The binder covered a largely helical surface of a SnoaL-like domain protein from an unclassified Marinobacterium. This surface combined a small hydrophobic patch with serine and threonine hydroxyls, several acidic side chains and an arginine. The binder was a 115-residue nanobody, numbered here sequentially along its chain. All structures and outcomes were computed predictions, and none was tested experimentally.

Target sequence: MNQTSVKQYVELFENLTPDSVTQFESLVTPDVRFADPFNDVRGFSKMCEILTDMFERSEDPSFTVFEWCEQPEAAYVRWEFRAKLPVLGVFTTEGVSRLSINESGLITEHLDYWDSAPLYMKLPLLGRILRSIKAKMALPS

Starting binder sequence: QLQLVESGGGLVQAGGSMRLSCAASRNITTLRMGWHRQAPGKQRELVAKIFFTDIDYADSVKGRFTISRDNTKNTVYLQMNSLKVEDTAVYYCAAKGVRDEGYYWGQGTQVTVSS

In silico complex, binder last:
């Protein structure tokens, strides 16, 4: 396990700008899998598309990494994402990424796990239905 | 609103070289950029495209043409070497954001290769 690779990867995400996206090329395999609640793609170019979309559709997107733990061929990173979205305002979510790492220390998979339901709950009509369902599922306060 | 302005075209002898430039009215870092060409009586065809480190060329120009960009100048280049008469065409700069439905196009610049 190459802890330097995980550290470099995390720091790149915390300092990410449109110009620094290309720096991921030296940290991932050419066929890297990149997945989140909306996407599941393979390839560095596809990863760049997702990261570019983030910058095009939000203002001041940022990741703050709280901690991570490492295994021989994986790392688990706990983070917070914050951005200002058009119309919806500031959006904050916490999540976990599972990073798969090969013997050369390159990232082969980046899988994001976070709750996307708060975004759906902001939709007209559908959001009202989802909020009602959530209220029924929750313990009474 | 993206405006693209090509320059650098003209007349060149077969076997010669030419460099085209495309100046954009905004930062191009996140855009798919490319060069297309249209010879008389033919359909417009892709010549080269670039998105971050992803570069692709038409088979007919591989090894002879090189696309590059300078994000600080909002400019994309096409270096054309070993030019052939069949490279004669109007060359268009194209740009597209990742979610755009269509391309933004420049006005085009004529490249004429004489034998």
């Amino acid at each position: 396990m190459n802890q330097t690779s995980v550290k470099q990867y995390v720091e790149l995400f915390e300092n990410l700008t449109p110009d620094s996206v290309t720096q991921f090329e030296s940290l991932v395999t050419p066929d890297v899998r990149f997945a989140d609640p909306f996407n599941d793609v393979r390839g560095f170019s596809k990863m760049c598309e997702i990261l570019t979309d983030m910058f095009e559709r939000s203002e001041d997107p940022s990741f703050t990494v709280f901690e991570w733990c490492e295994q021989p061929e994986a790392a688990y990173v706990r983070w917070e994402f914050r951005a200002k979205l058009p119309v919806l305002g500031v959006f904050t979510t916490e999540g976990v990424s599972r990073l798969s790492i090969n013997e050369s220390g390159l990232i082969t998979e980046h899988l994001d796990y976070w709750d996307s339901a708060p975004l759906y709950m902001k939709l007209p009509l559908l959001g009202r239905i989802l909020r009602s369902i959530k209220a029924k599922m929750a313990l009474p306060s | 609103q993206l405006q693209l302005v090509e320059s650098g075209g003209g007349l060149v002898q077969a076997g010669g070289s030419m460099r085209l430039s495309c100046a954009a009215s905004r930062n191009i870092t996140t855009l798919r950029m490319g060069w297309h060409r249209q010879a008389p009586g033919k359909q417009r065809e892709l010549v080269a495209k670039i998105f971050f480190t992803d570069i692709d060329y038409a088979d007919s120009v591989k090894g002879r043409f090189t696309i590059s960009r300078d994000n600080t100048k909002n400019t994309v280049y096409l270096q054309m070497n070993s030019l052939k008469v069949e490279d004669t065409a109007v060359y268009y700069c194209a740009a597209k954001g990742v979610r755009d439905e269509g391309y933004y196009w420049g006005q085009g610049t004529q490249v004429t290769v004489s034998s």

In the starting model, CDR1 reached target Pro18, Asp19, Glu49, Thr52 and Glu56. CDR2 lay over target Val21, Thr22, Glu25, Ser45, Cys48 and Glu49, while CDR3 met Glu49, Thr52, Asp53 and Arg57. Each variant was built on and compared with the baseline, the best design up to that point.

## Glu101Pro

The Glu101Pro variant was predicted to associate with the target about as readily as the baseline. Neither glutamate nor proline made a lasting target contact from this CDR3 position, which probably explained the tolerance. The change was not kept.

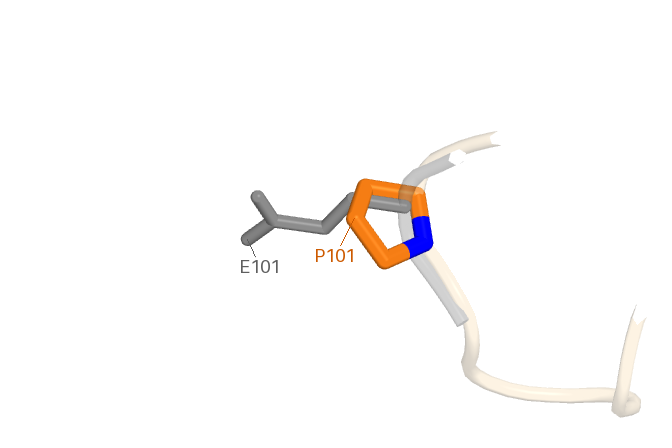
Glu101Pro is shown with the old side chain gray and the new one orange; target residues, blue in the close-ups, are too distant to appear here. Dashes in these pictures mark polar contacts in a single prediction; the text goes by what most predictions agree on, which may be fewer bonds.

## Phe51Ser

With Phe51Ser, the modelled interaction was essentially unaffected. The CDR2 phenylalanine had rested against target Cys48 and Glu49, whereas serine hydrogen-bonded to Glu49 and made a backbone hydrogen bond to Ser45. Binder Phe52 and Thr53 gained packing, but binder Arg26 and Thr29 lost contacts, so the effects may have cancelled. Phe51 stayed.

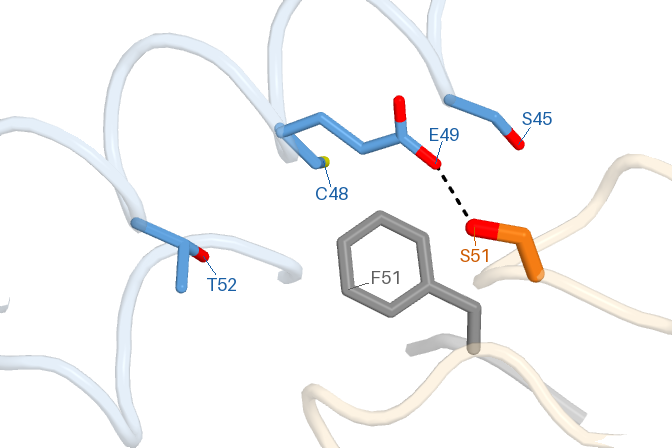
Phe51Ser is shown beside target Ser45, Cys48, Glu49 and Thr52.

## Phe51His

Phe51His had an unfavorable computed effect on binding. The variant could not be placed reliably on the target, so there were no contacts to compare with phenylalanine's or to explain why histidine fared worse than serine. The change was dropped.

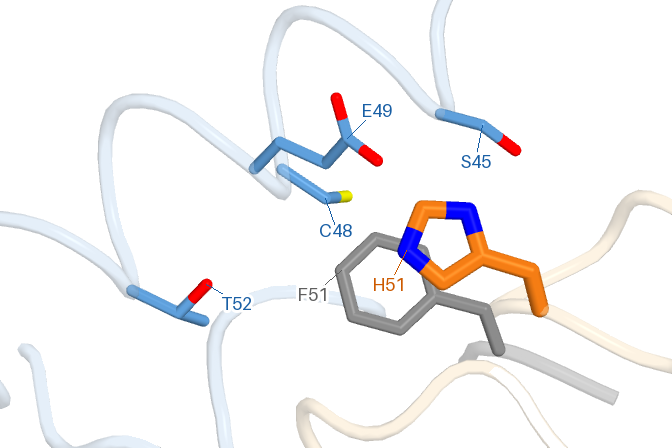
Phe51His appears with target Ser45, Cys48, Glu49 and Thr52.

## Arg32Tyr

For Arg32Tyr, predicted binding improved. In CDR1, arginine had formed a salt bridge with target Glu49 and packed against it. Tyrosine kept the packing and supplied a hydrogen bond instead. A rigid ring may have suited this spot better than a flexible charged chain, despite the acidic partner. Tyr32 entered the baseline.

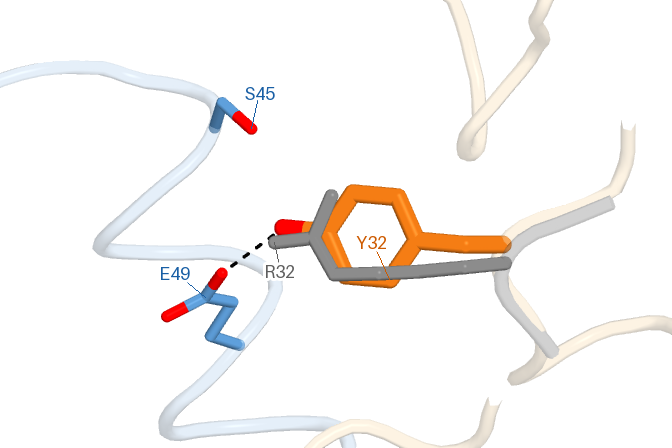
Arg32Tyr is drawn with target Ser45 and Glu49.

## Gly97Arg

With Gly97Arg in place, the binder was predicted to outperform the baseline. Glycine had made no stable target contact from CDR3, while arginine reached target Glu56 and lay against it. A long, positive side chain beside this acid plausibly outweighed the packing lost by binder Thr53 against target Thr22, and by binder Val98 against target Thr52 and Asp53. Arg97 was carried forward.

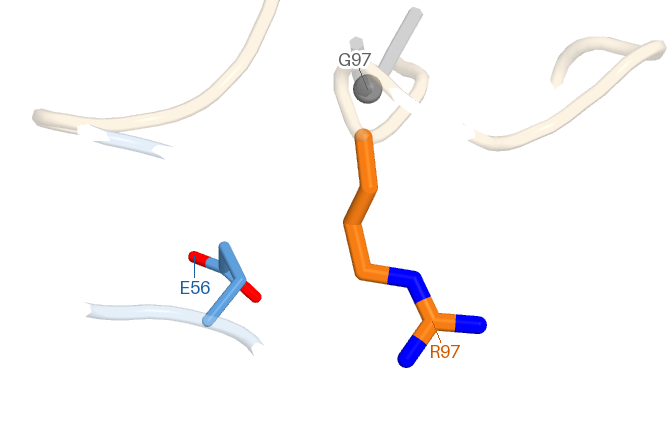
Gly97Arg is shown with target Glu56.

## Leu31Asp

Once the binder took on Leu31Asp, its expected engagement was impaired. The CDR1 leucine had only grazed target Glu56, and aspartate held no persistent contact. Binder Arg26 and Thr30 both lost their hold on Glu56, although binder Val98 regained packing with target Thr52. Repulsion between the new carboxylate and Glu56 was a likely cause. Leu31 stayed.

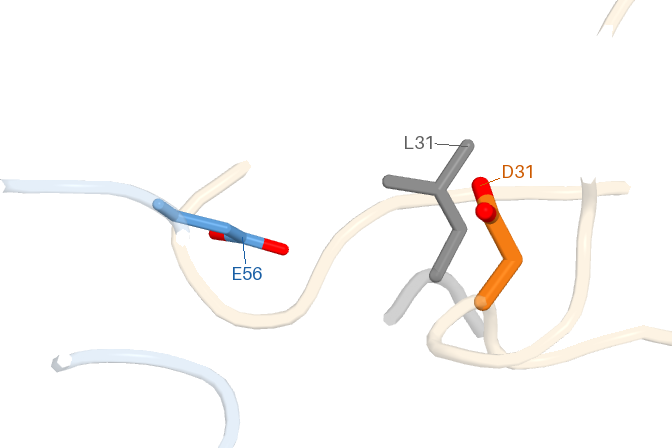
Leu31Asp is shown with target Glu56.

## Thr30Asn

The Thr30Asn variant was predicted to associate far more readily than the baseline. The CDR1 threonine had touched target Pro18, Thr52 and Glu56, hydrogen-bonding to the last. Asparagine still packed against Pro18 and Thr52, but now hydrogen-bonded to both, using the backbone of Pro18. Its longer amide side chain seemed well suited to bridging these two parts of the target.

The surroundings shifted too. Binder Thr29 moved from target Pro18 and Asp19 to Thr22, binder Phe51 gained packing and a backbone hydrogen bond with target Ser45, and binder Arg26 lost its salt bridge to target Glu56. Asn30 joined the baseline.

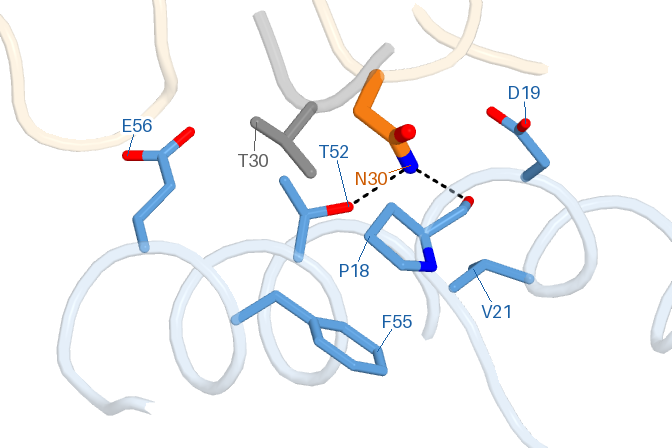
Thr30Asn appears among target Pro18, Asp19, Val21, Thr52, Phe55 and Glu56.

## Asp54Tyr

With Asp54Tyr, the modelled interaction suffered greatly. The CDR2 aspartate had held target Ser45 through packing and both side-chain and backbone hydrogen bonds. Tyrosine retained only the packing, and binder Phe51 also lost its contacts with Ser45. The bulky ring probably disrupted a compact polar network, which new packing elsewhere against target Cys48 and Glu49 could not replace. Asp54 stayed.

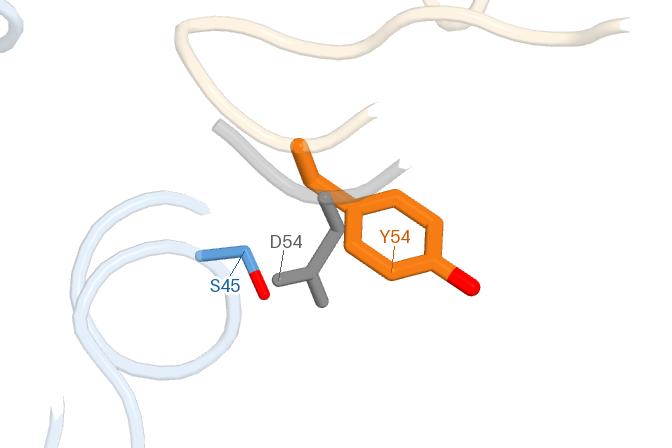
Asp54Tyr is drawn with target Ser45.

## Phe52Glu

Phe52Glu had a strongly unfavorable computed effect. In the baseline, this CDR2 ring nestled against target Val21, Thr22, Phe44, Ser45 and Cys48. The variant gave no dependable bound structure, so its contacts were unknown, but a charge would presumably be costly to bury in that largely nonpolar patch. The change was dropped.

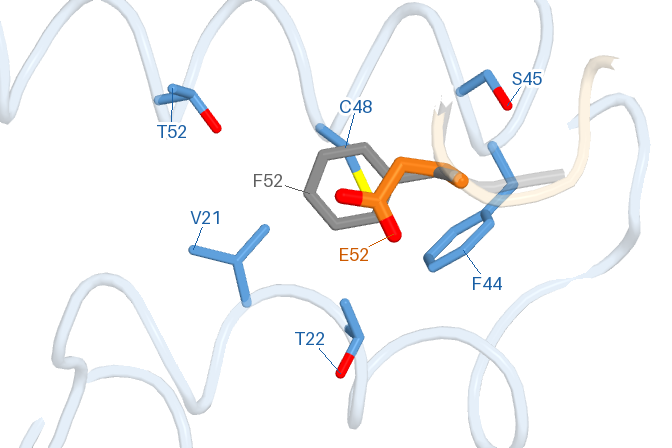
Phe52Glu is shown among target Val21, Thr22, Phe44, Ser45, Cys48 and Thr52.

## Phe51Val

For Phe51Val, predicted binding worsened sharply. Valine kept the backbone hydrogen bond to target Ser45 and the contact with Glu49, but no longer packed against Ser45. Binder Tyr32 and Phe52 gained packing with target Glu49, while Phe52 lost target Val21. Binder Asn30 lost its packing with target Pro18 and its hydrogen bond to Thr52.

Serine had been tolerated here, so the missing ring alone was an incomplete explanation. Valine's branched shape may have shifted the loops, or the position may have become more sensitive in this later baseline. Phe51 stayed.

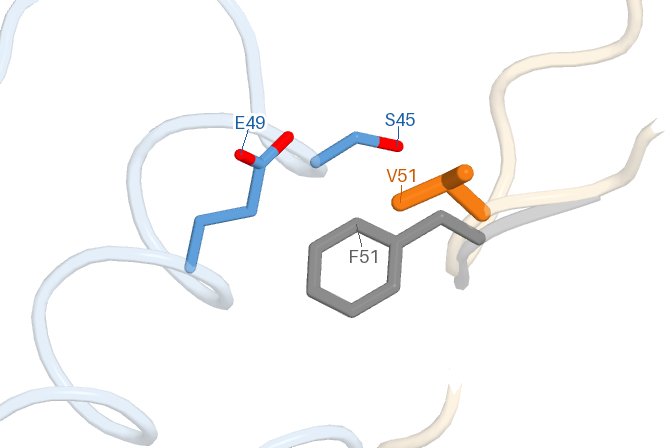
Phe51Val appears with target Ser45 and Glu49.

## Arg99Asn

With Arg99Asn in place, the binder roughly matched the baseline in predicted binding. The CDR3 arginine had formed a salt bridge with target Asp53 but sat near the positive charge of target Arg57. Asparagine hydrogen-bonded to Asp53, Glu56 and Arg57 and preserved a backbone hydrogen bond to Glu56. New hydrogen bonds and reduced repulsion may have offset the lost salt bridge. The change was not kept.

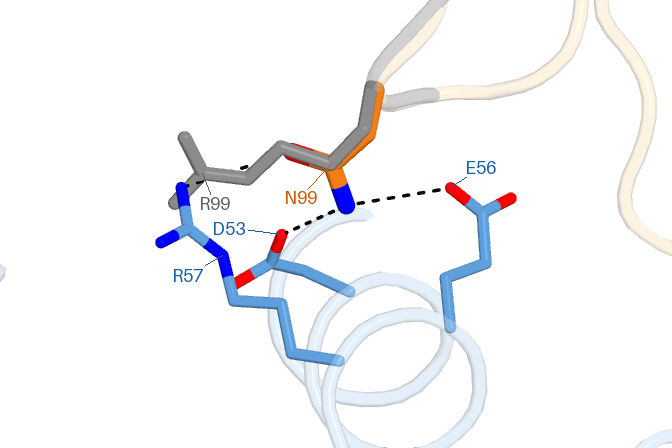
Arg99Asn is drawn with target Asp53, Glu56 and Arg57.

## Arg99Lys

When the binder took on Arg99Lys, its expected engagement was largely preserved. Lysine gave up arginine's contacts with target Asp53 and Arg57 and leaned against Glu56. The backbone hydrogen bond to Glu56 persisted with all three residues, suggesting that the side chain mattered little among these options. Arg99 stayed.

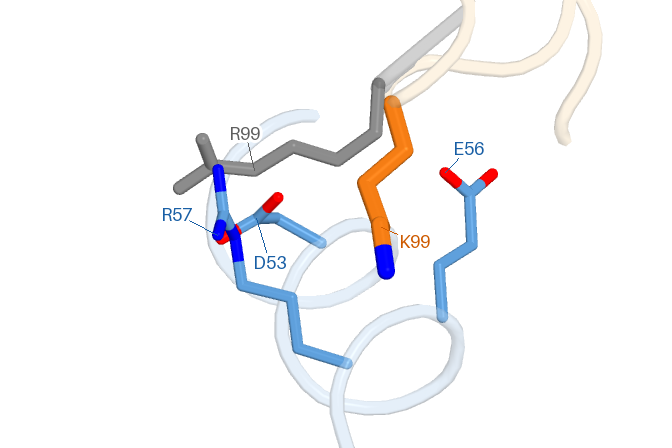
Arg99Lys is drawn with target Asp53, Glu56 and Arg57.

## Phe52Leu

The Phe52Leu variant was predicted to associate far less readily than the baseline. As with glutamate, no trustworthy placement emerged, leaving no new contacts to inspect. Since leucine is also nonpolar, hydrophobicity alone appeared insufficient, and the patch around target Val21, Phe44 and Cys48 probably needed the broad, flat ring. Phe52 stayed.

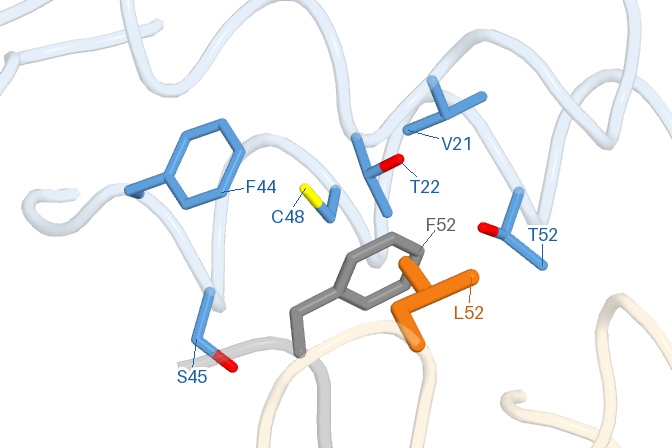
Phe52Leu is shown among target Val21, Thr22, Phe44, Ser45, Cys48 and Thr52.

## Tyr32Leu

With Tyr32Leu, the modelled interaction suffered. Tyrosine had hydrogen-bonded to target Glu49, whereas leucine maintained no contact with the target, perhaps because it was too short to reach. The change was dropped.

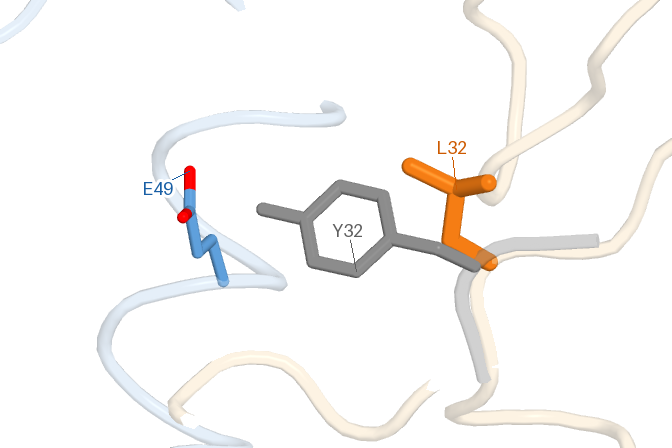
Tyr32Leu appears with target Glu49.

## Tyr32Phe

Tyr32Phe had essentially no computed effect on binding. Phenylalanine lacked the hydroxyl for hydrogen bonding to target Glu49 but rested against that residue instead. Taken with the arginine and leucine results, this suggested that the aromatic ring mattered more than the hydrogen bond. Tyr32 stayed.

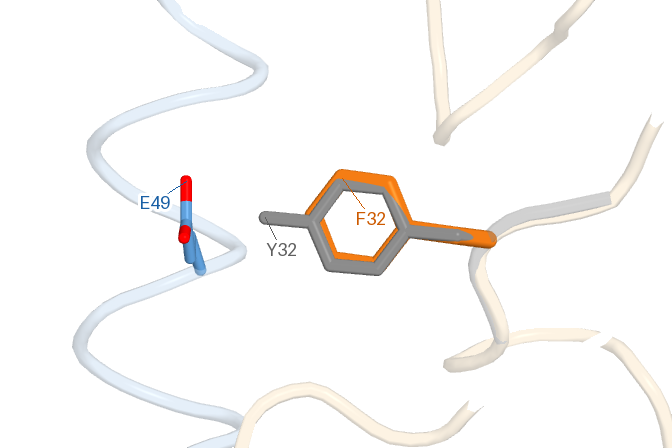
Tyr32Phe appears with target Glu49.

## Final design

The best design of the series carried Thr30Asn/Arg32Tyr/Gly97Arg. It was predicted to bind far better than the start, and its interface was modelled with confidence. In that model, binder Arg97 formed a salt bridge with target Glu56.

Final binder sequence: QLQLVESGGGLVQAGGSMRLSCAASRNITNLYMGWHRQAPGKQRELVAKIFFTDIDYADSVKGRFTISRDNTKNTVYLQMNSLKVEDTAVYYCAAKRVRDEGYYWGQGTQVTVSS

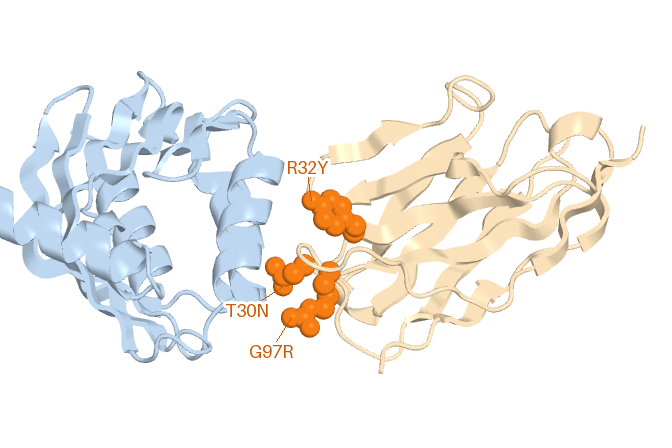
The whole final complex is shown with the target pale blue, the binder pale orange and the Thr30Asn/Arg32Tyr/Gly97Arg side chains as orange spheres.

## What the predictions favored

In CDR2, the predictions favored phenylalanine at binder position 52, covering the patch around target Val21, Phe44 and Cys48, and a small hydrogen-bonding aspartate at 54 beside target Ser45. In CDR1, they favored asparagine at 30, bridging target Pro18 and Thr52, and an aromatic ring at 32 facing target Glu49. In CDR3, they preferred arginine to glycine at 97, within reach of target Glu56. Binder position 99 accepted asparagine or lysine, and 101 accepted proline.

The binder changes to avoid were an acid at 31, glutamate or leucine at 52, a bulky tyrosine at 54, and leucine or arginine at 32. Position 51 called for caution, since serine was tolerated in the starting design but histidine and, later, valine were disfavored. Although the surface was acidic, positive charge was not uniformly helpful, and the predictions appeared to depend as much on side-chain shape and well-placed hydrogen bonds.